Designing a nanobody against a ChsH2 OB-fold protein

The target is a ChsH2 C-terminal OB-fold domain-containing protein from Alphaproteobacteria, and the sequence shown may be just one domain of it.

Target sequence: MKRPVQENLFEEGPPPRLLGSRCRETGELFYPVQAMNPVTHREGTMEQVALPSTGVLLNFSRIARAAPGLPSPFAIGIIALDGGPTLTAQLTDWQDVDLRTGMPVEMTLGCVRTEPDGTSLIGPQYRPAGGSRT

Starting nanobody (VHH, 113 residues): DVQLVESGGGLVQPGGSLRLSCAASESILKINIMAWYRQGPGEQRELVAVITGNGISGYADSVKGRFTISRDNAKNMVYLLMSNLRPEDTAVYYCNRIRSTPWGQGTQVTVSS

Here is the predicted structure of the unmutated complex.
């Protein structure tokens, strides 16, 4: 059985994208979806948007021995989305790649955790982007 | 259209320090990711450091622990503090938004005894 790790977190695509907010007054993007602008504190200025599916890897950690239900080996990264916010997410397709800061990454959906009853929780993962895009 | 002007380069001995500056023609508050790149003789341009609008930074392995990127949104400035410079850091240094064009003139850093 599969279900999303969290409701209203992403859209499936193609390409899959995280859901967030854009302030109509400032143009600033936020993740996750926000009801009020957390910088200006004004209500009524936020609209839900799909965030860019691509970004850059700012930093990462590899964990050889993950907790039960997580992928093993496991990697997590800090991602700065191309037009938007910074977030932490699992990495995938990384083991045969020399991970580096500034590396382009792209979102995919996959199993981020398996529950004890065997349920797969589907969520956002980021992988090295194929070929350079400029 | 934001214009970016690099400065602060020069000739320095190995082990020395320099601070590069990047002046923007208009507000950089909404520019999420600013970066420093460099291009050495006969080499391709490579990313050196990145910084987000809220100050989260990342570095190429070759400069970790020696270089510090910072930004001053009030002054529309991005900086690169370079310490413990080595001859292999010799390059033209460029400031830009991440993965963006066009490039400015850059500022030459030469590390030589």
């Amino acid at each position: 059985m599969k279900r999303p790790v969290q409701e209203n977190l992403f859209e499936e695509g193609p390409p899959p994208r995280l859901l967030g907010s854009r302030c109509r007054e400032t143009g600033e993007l936020f993740y996750p979806v926000q009801a009020m602008n957390p910088v200006t504190h004004r209500e009524g200025t936020m609209e839900q948007v799909a965030l860019p599916s691509t970004g850059v890897l700012l930093n990462f950690s590899r964990i050889a021995r993950a907790a039960p239900g997580l992928p093993s080996p496991f990697a997590i990264g800090i991602i700065a989305l191309d037009g938007g916010p910074t977030l932490t997410a699992q990495l995938t397709d990384w083991q045969d790649v020399d991970l580096r800061t500034g590396m382009p990454v792209e979102m995919t959906l996959g199993c981020v955790r398996t529950e004890p009853d065997g349920t797969s929780l589907i969520g956002p993962q980021y992988r090295p982007a194929g070929g350079s895009r400029t | 259209d934001v214009q970016l002007v690099e400065s602060g380069g020069g000739l320095v001995q190995p082990g020395g320090s320099l601070r590069l500056s990047c002046a923007a023609s208009e507000s950089i508050l909404k520019i999420n990711i600013m970066a420093w790149y460099r291009q050495g003789p006969g080499e391709q341009r490579e990313l050196v450091a990145v910084i987000t609008g809220n100050g989260i930074s990342g570095y190429a392995d070759s400069v970790k622990g020696r270089f510090t990127i910072s930004r001053d949104n009030a002054k529309n400035m991005v900086y690169l503090l370079m310490s413990n410079l080595r001859p292999e850091d010799t390059a033209v240094y460029y400031c830009n938004r991440i993965r963006s064009t066009p490039w400015g003139q850059g500022t030459q850093v030469t590390v030589s005894s």

The site of interest takes in target strand residues G27, E28, V56, L58, N59, I78, A80, L81, D82, G84, T86, G102 and P104, plus loop residues T26, G83 and T101. Numbering is sequential along each chain and follows no antibody scheme.

All structures and binding effects here, however plausible, are computed and have not been measured. Each round mutates the nanobody and compares it with the parent, the best design so far. The first parent is the starting nanobody, which has no reliably modelled position on the target.

Q: Predict the consequence of I56W, in CDR2, for target engagement.

A: Probably weaker engagement. Neither the isoleucine nor the much bulkier tryptophan gives a dependable complex, so contacts cannot explain the drop. I56 stays.

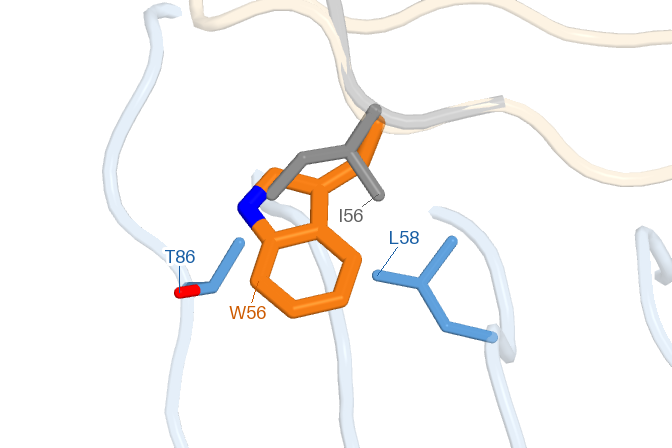
I56W near target L58 and T86, with the old binder laid onto the new pose; in close-ups the old side chain is gray, the new one orange and target residues blue. Dashes in these pictures mark polar contacts in a single prediction; some don't hold up in repeat predictions, and the text doesn't count them.

Q: Would the G53A variant, also in CDR2, bind better or worse than the parent?

A: Neither; the prediction is about the same. Alanine adds a methyl group and restricts the backbone, but the binder's placement remains uncertain. The parent is unchanged.

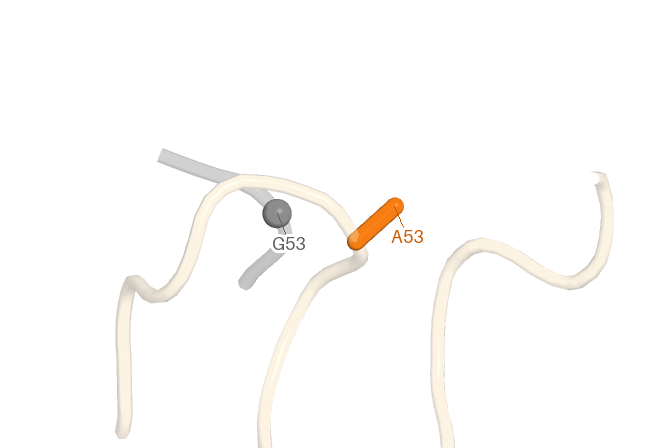
G53A, with no target residue near enough to be drawn.

Q: Is the nanobody a worse binder after R99F, in CDR3?

A: Yes, it is predicted to bind worse. An aromatic ring replaces a flexible, positively charged side chain. Neither version docks convincingly, which leaves the cause open. R99 stays.

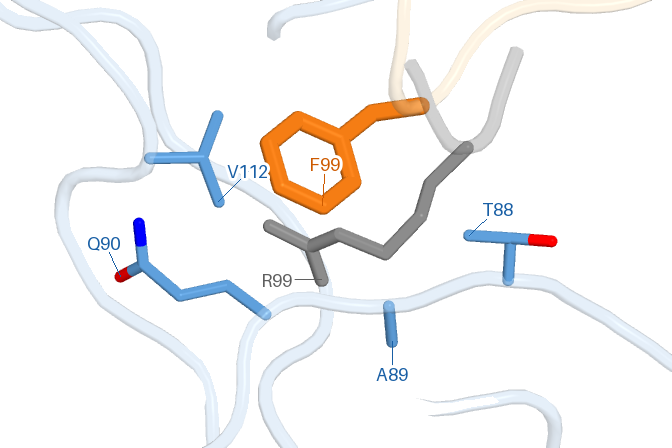
R99F with target T88, A89, Q90 and V112, the old binder laid onto the new pose.

Q: What does G58M, in CDR2, do to target engagement?

A: It probably weakens it. Methionine needs room that glycine does not, but there are no trustworthy contacts before or after to show a clash. G58 stays.

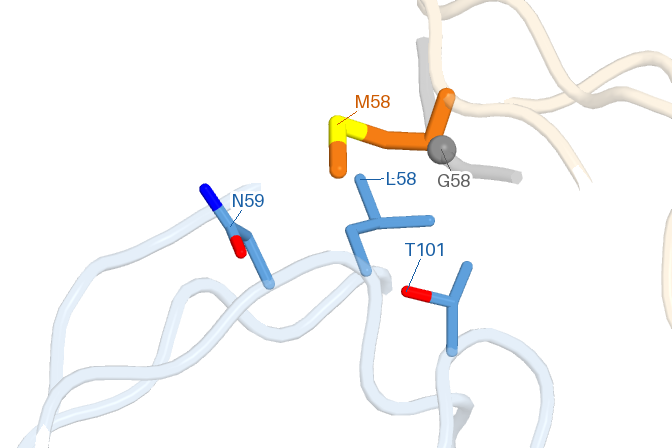
G58M with target L58, N59 and T101.

Q: Would I33S, in CDR1, bind better or worse than the parent?

A: Worse, by prediction. Serine is small and polar, so the loss of hydrophobic surface may matter, although both complexes are too uncertain to confirm this. I33 stays.

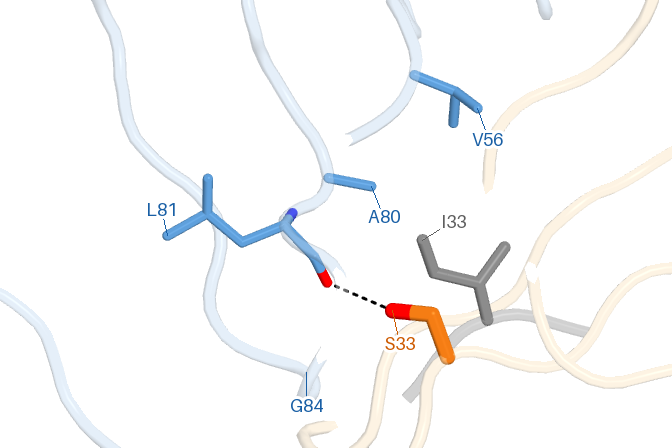
I33S with target V56, A80, L81 and G84.

Q: Is the nanobody a worse binder after I31F, in CDR1?

A: No, it is predicted to bind better. The binder now has a credible position on the target, with F31 resting against target E28. The broad ring plausibly covers the nonpolar stretch of the glutamate side chain. I31F is carried forward in the new parent.

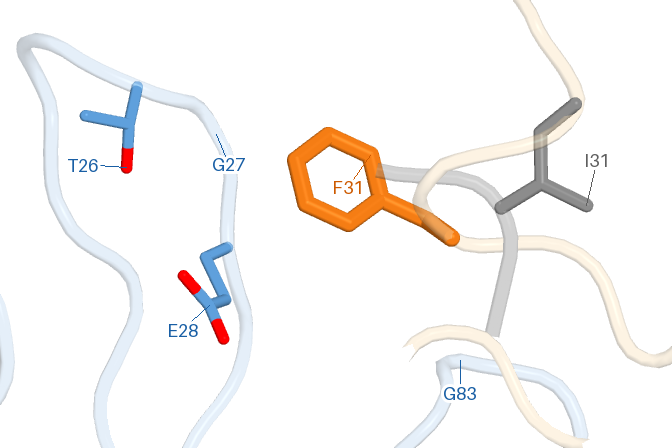
I31F with target T26, G27, E28 and G83.

Q: Predict the consequence of R99N, in CDR3, for target engagement.

A: Probably weaker engagement. In this parent, R99 hydrogen-bonds to the backbone of target G55, forms a salt bridge with D82 and lies against P104. With N99 the placement becomes unreliable. Asparagine is neutral and probably too short to span those partners. R99 stays.

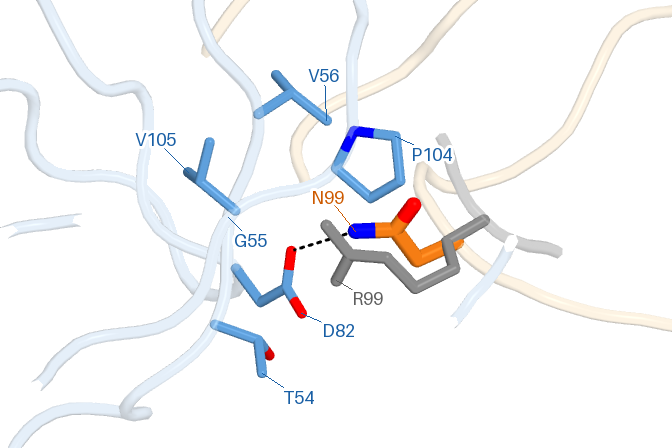
R99N with target T54, G55, V56, D82, P104 and V105.

Q: Would R99I bind better or worse than the parent?

A: Worse, according to the prediction, and the complex is again unresolved. Isoleucine is hydrophobic enough to suit target P104, but its side chain cannot supply arginine's bonds to G55 and D82. The mutation is dropped.

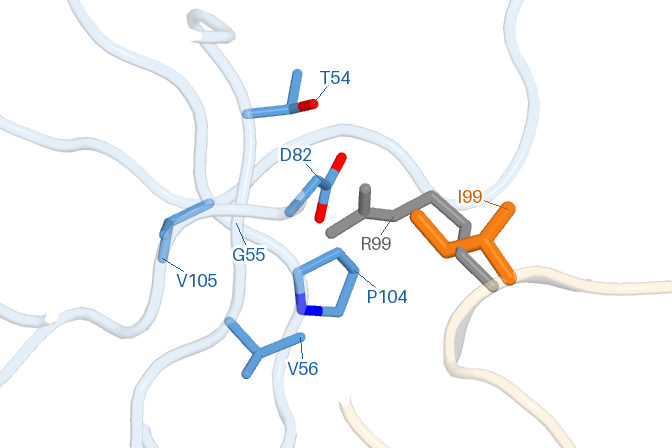
R99I with target T54, G55, V56, D82, P104 and V105, the variant laid onto the earlier design's pose.

Q: Is the nanobody a worse binder after I98S, in CDR3?

A: Yes, it is predicted to bind far worse. I98 sits against target V56, whereas the serine variant has no settled position. This suggests that the interface leans heavily on that hydrophobic pairing, which a small hydroxyl side chain cannot replace. I98 stays.

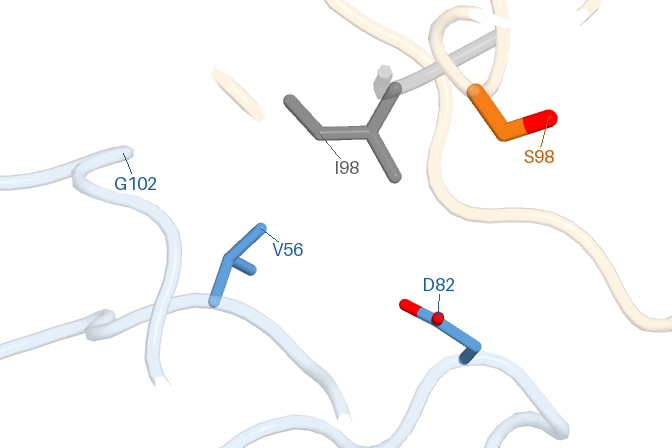
I98S with target V56, D82 and G102, the variant laid onto the earlier design's pose.

Q: What do T52L and G58K, both in CDR2, together do to target engagement?

A: They probably weaken it greatly. In the parent, T52 only grazes target L58, A80 and T86, and the binder's G58 just brushes target L58 and T101. The double mutant loses its defined placement. Two larger side chains may crowd this surface, which fits the earlier G58M result, but neither can be blamed individually. Both are dropped.

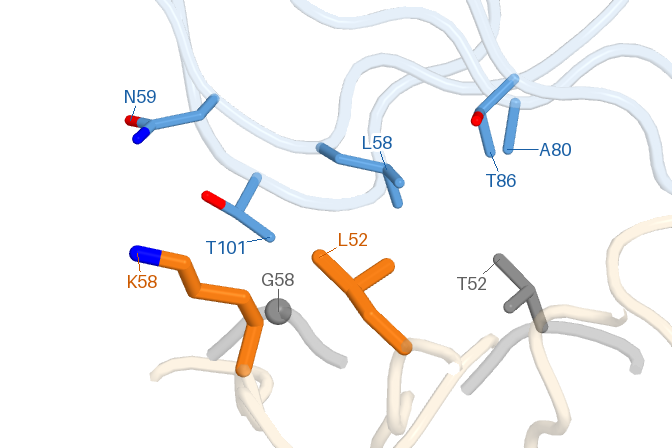
G58K and T52L with target L58, N59, A80, T86 and T101.

Q: Would R99K bind better or worse than the parent?

A: The prediction is worse. Lysine keeps the positive charge, yet arginine's contacts with target G55, D82 and P104 give way to an uncertain complex. Charge alone seems insufficient; arginine's reach and flat guanidinium group may also count. R99 stays.

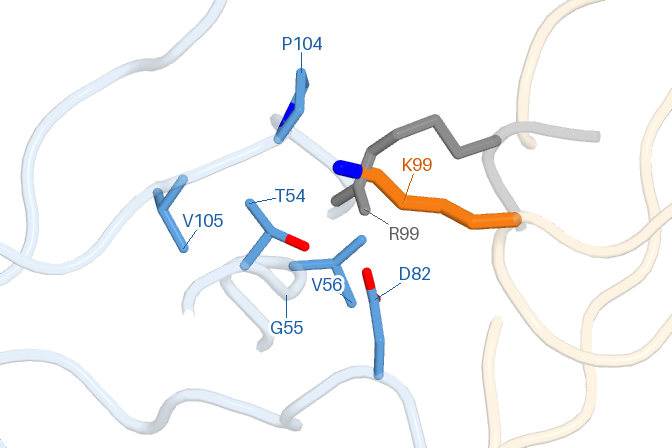
R99K with target T54, G55, V56, D82, P104 and V105.

Q: Is the nanobody a worse binder after K30R in CDR1 together with T52A in CDR2?

A: No, it is predicted to bind far better. K30 has no lasting contact, while R30 lies against target E28 and V39 and forms a salt bridge with E28. A52, like T52, only skims target L58, A80 and T86, and the binder's V50 gains a contact with L58.

Arginine may anchor CDR1 while the smaller alanine lets CDR2 settle closer, but the mutations arrive together, so the credit cannot be divided. Both enter the new parent.

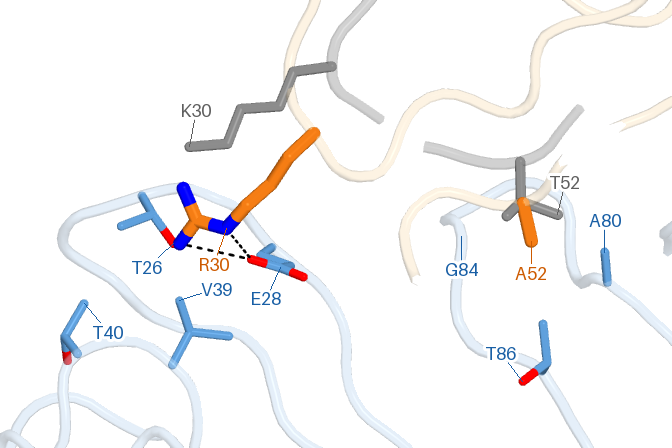
T52A and K30R with target T26, E28, V39, T40, A80, G84 and T86.

Q: Predict the consequence of G53P, in CDR2, for target engagement.

A: Probably stronger engagement. G53 hardly reaches target G84, whereas P53 nestles against it, and the binder's F31 picks up a contact with T26. Proline may both stiffen the loop and fill space left by the target's glycine. Alanine made little difference here, though in a parent without a defined placement. G53P is carried forward.

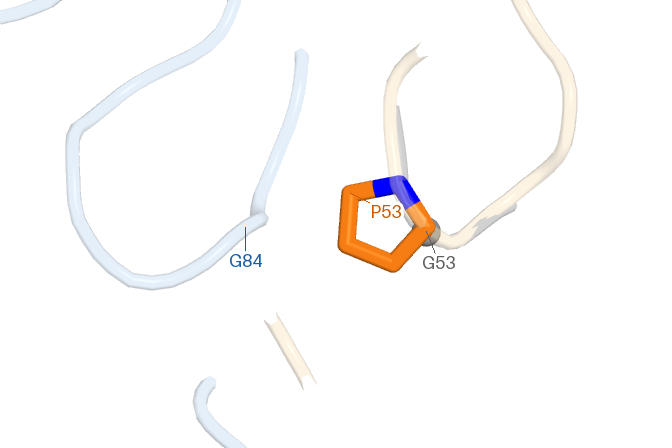
G53P with target G84.

Q: Would the CDR1 reversion F31I bind better or worse than the parent?

A: Neither; it is predicted to bind about the same. F31 touches target T26, G27 and E28, and I31 keeps the last two. The ring that helps the starting design thus appears dispensable here, perhaps because the later mutations now steady the interface. The parent keeps F31.

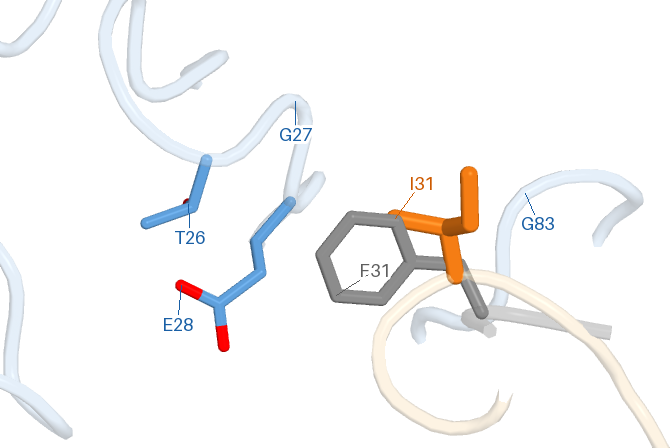
F31I with target T26, G27, E28 and G83.

Q: Is the nanobody a worse binder after R99I, in CDR3 of the current parent?

A: Yes, it is predicted to bind far worse. R99 now shows only its contact with target P104, yet isoleucine still leaves the complex poorly defined. That single contact does not fully explain so large a loss. R99 stays.

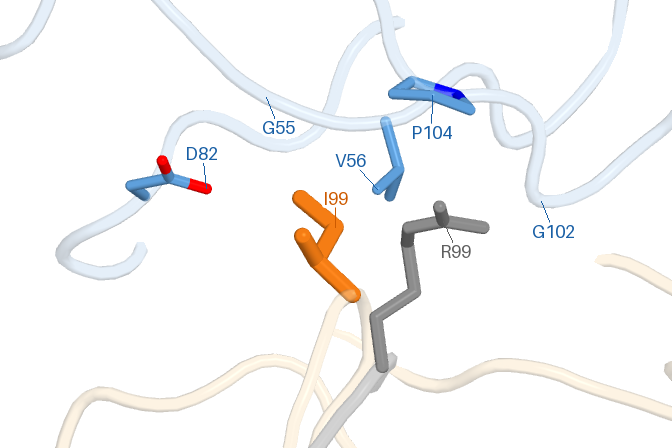
R99I with target G55, V56, D82, G102 and P104.

The best design overall carries K30R, I31F, T52A and G53P. It is predicted to bind far better than the starting nanobody, and its interface is modelled with confidence.

Final nanobody: DVQLVESGGGLVQPGGSLRLSCAASESILRFNIMAWYRQGPGEQRELVAVIAPNGISGYADSVKGRFTISRDNAKNMVYLLMSNLRPEDTAVYYCNRIRSTPWGQGTQVTVSS

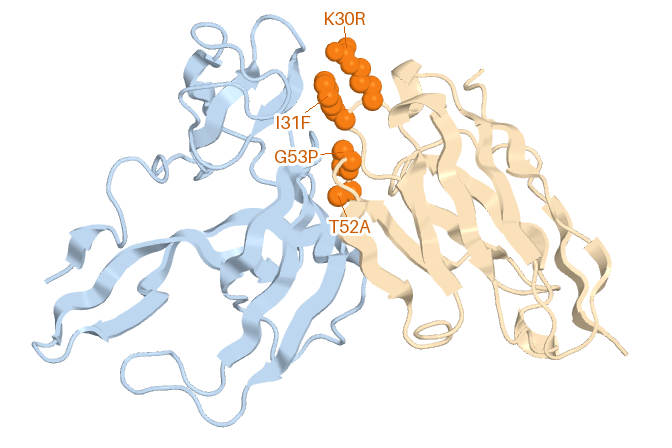
The whole final complex, with the target pale blue, the binder pale orange and side chains that differ from the start as orange spheres.

For this target, the predictions favor a hydrophobic center. The binder's I33 meets target V56 and A80, I98 meets V56, and V50 and I56 meet L58, with I56 also touching T86. Around them, binder N54 hydrogen-bonds to target T86, the backbone of Y59 hydrogen-bonds to T101, and framework L47 rests on T101 and G102. Positions 47, 50, 54 and 59 are untested by mutation.

At the edges, the predictions favor arginine at binder position 30, which in the final model hydrogen-bonds to the backbone of target T26, along with a small alanine at 52; these two are supported only as a pair. They also favor proline at 53 against target G84, a hydrophobic residue at 31 over G27 and E28, and arginine at 99 beside P104. They disfavor serine at 33 or 98, tryptophan at 56, long side chains at 58 (methionine alone, or lysine with leucine at 52), and every replacement tried for R99, even lysine.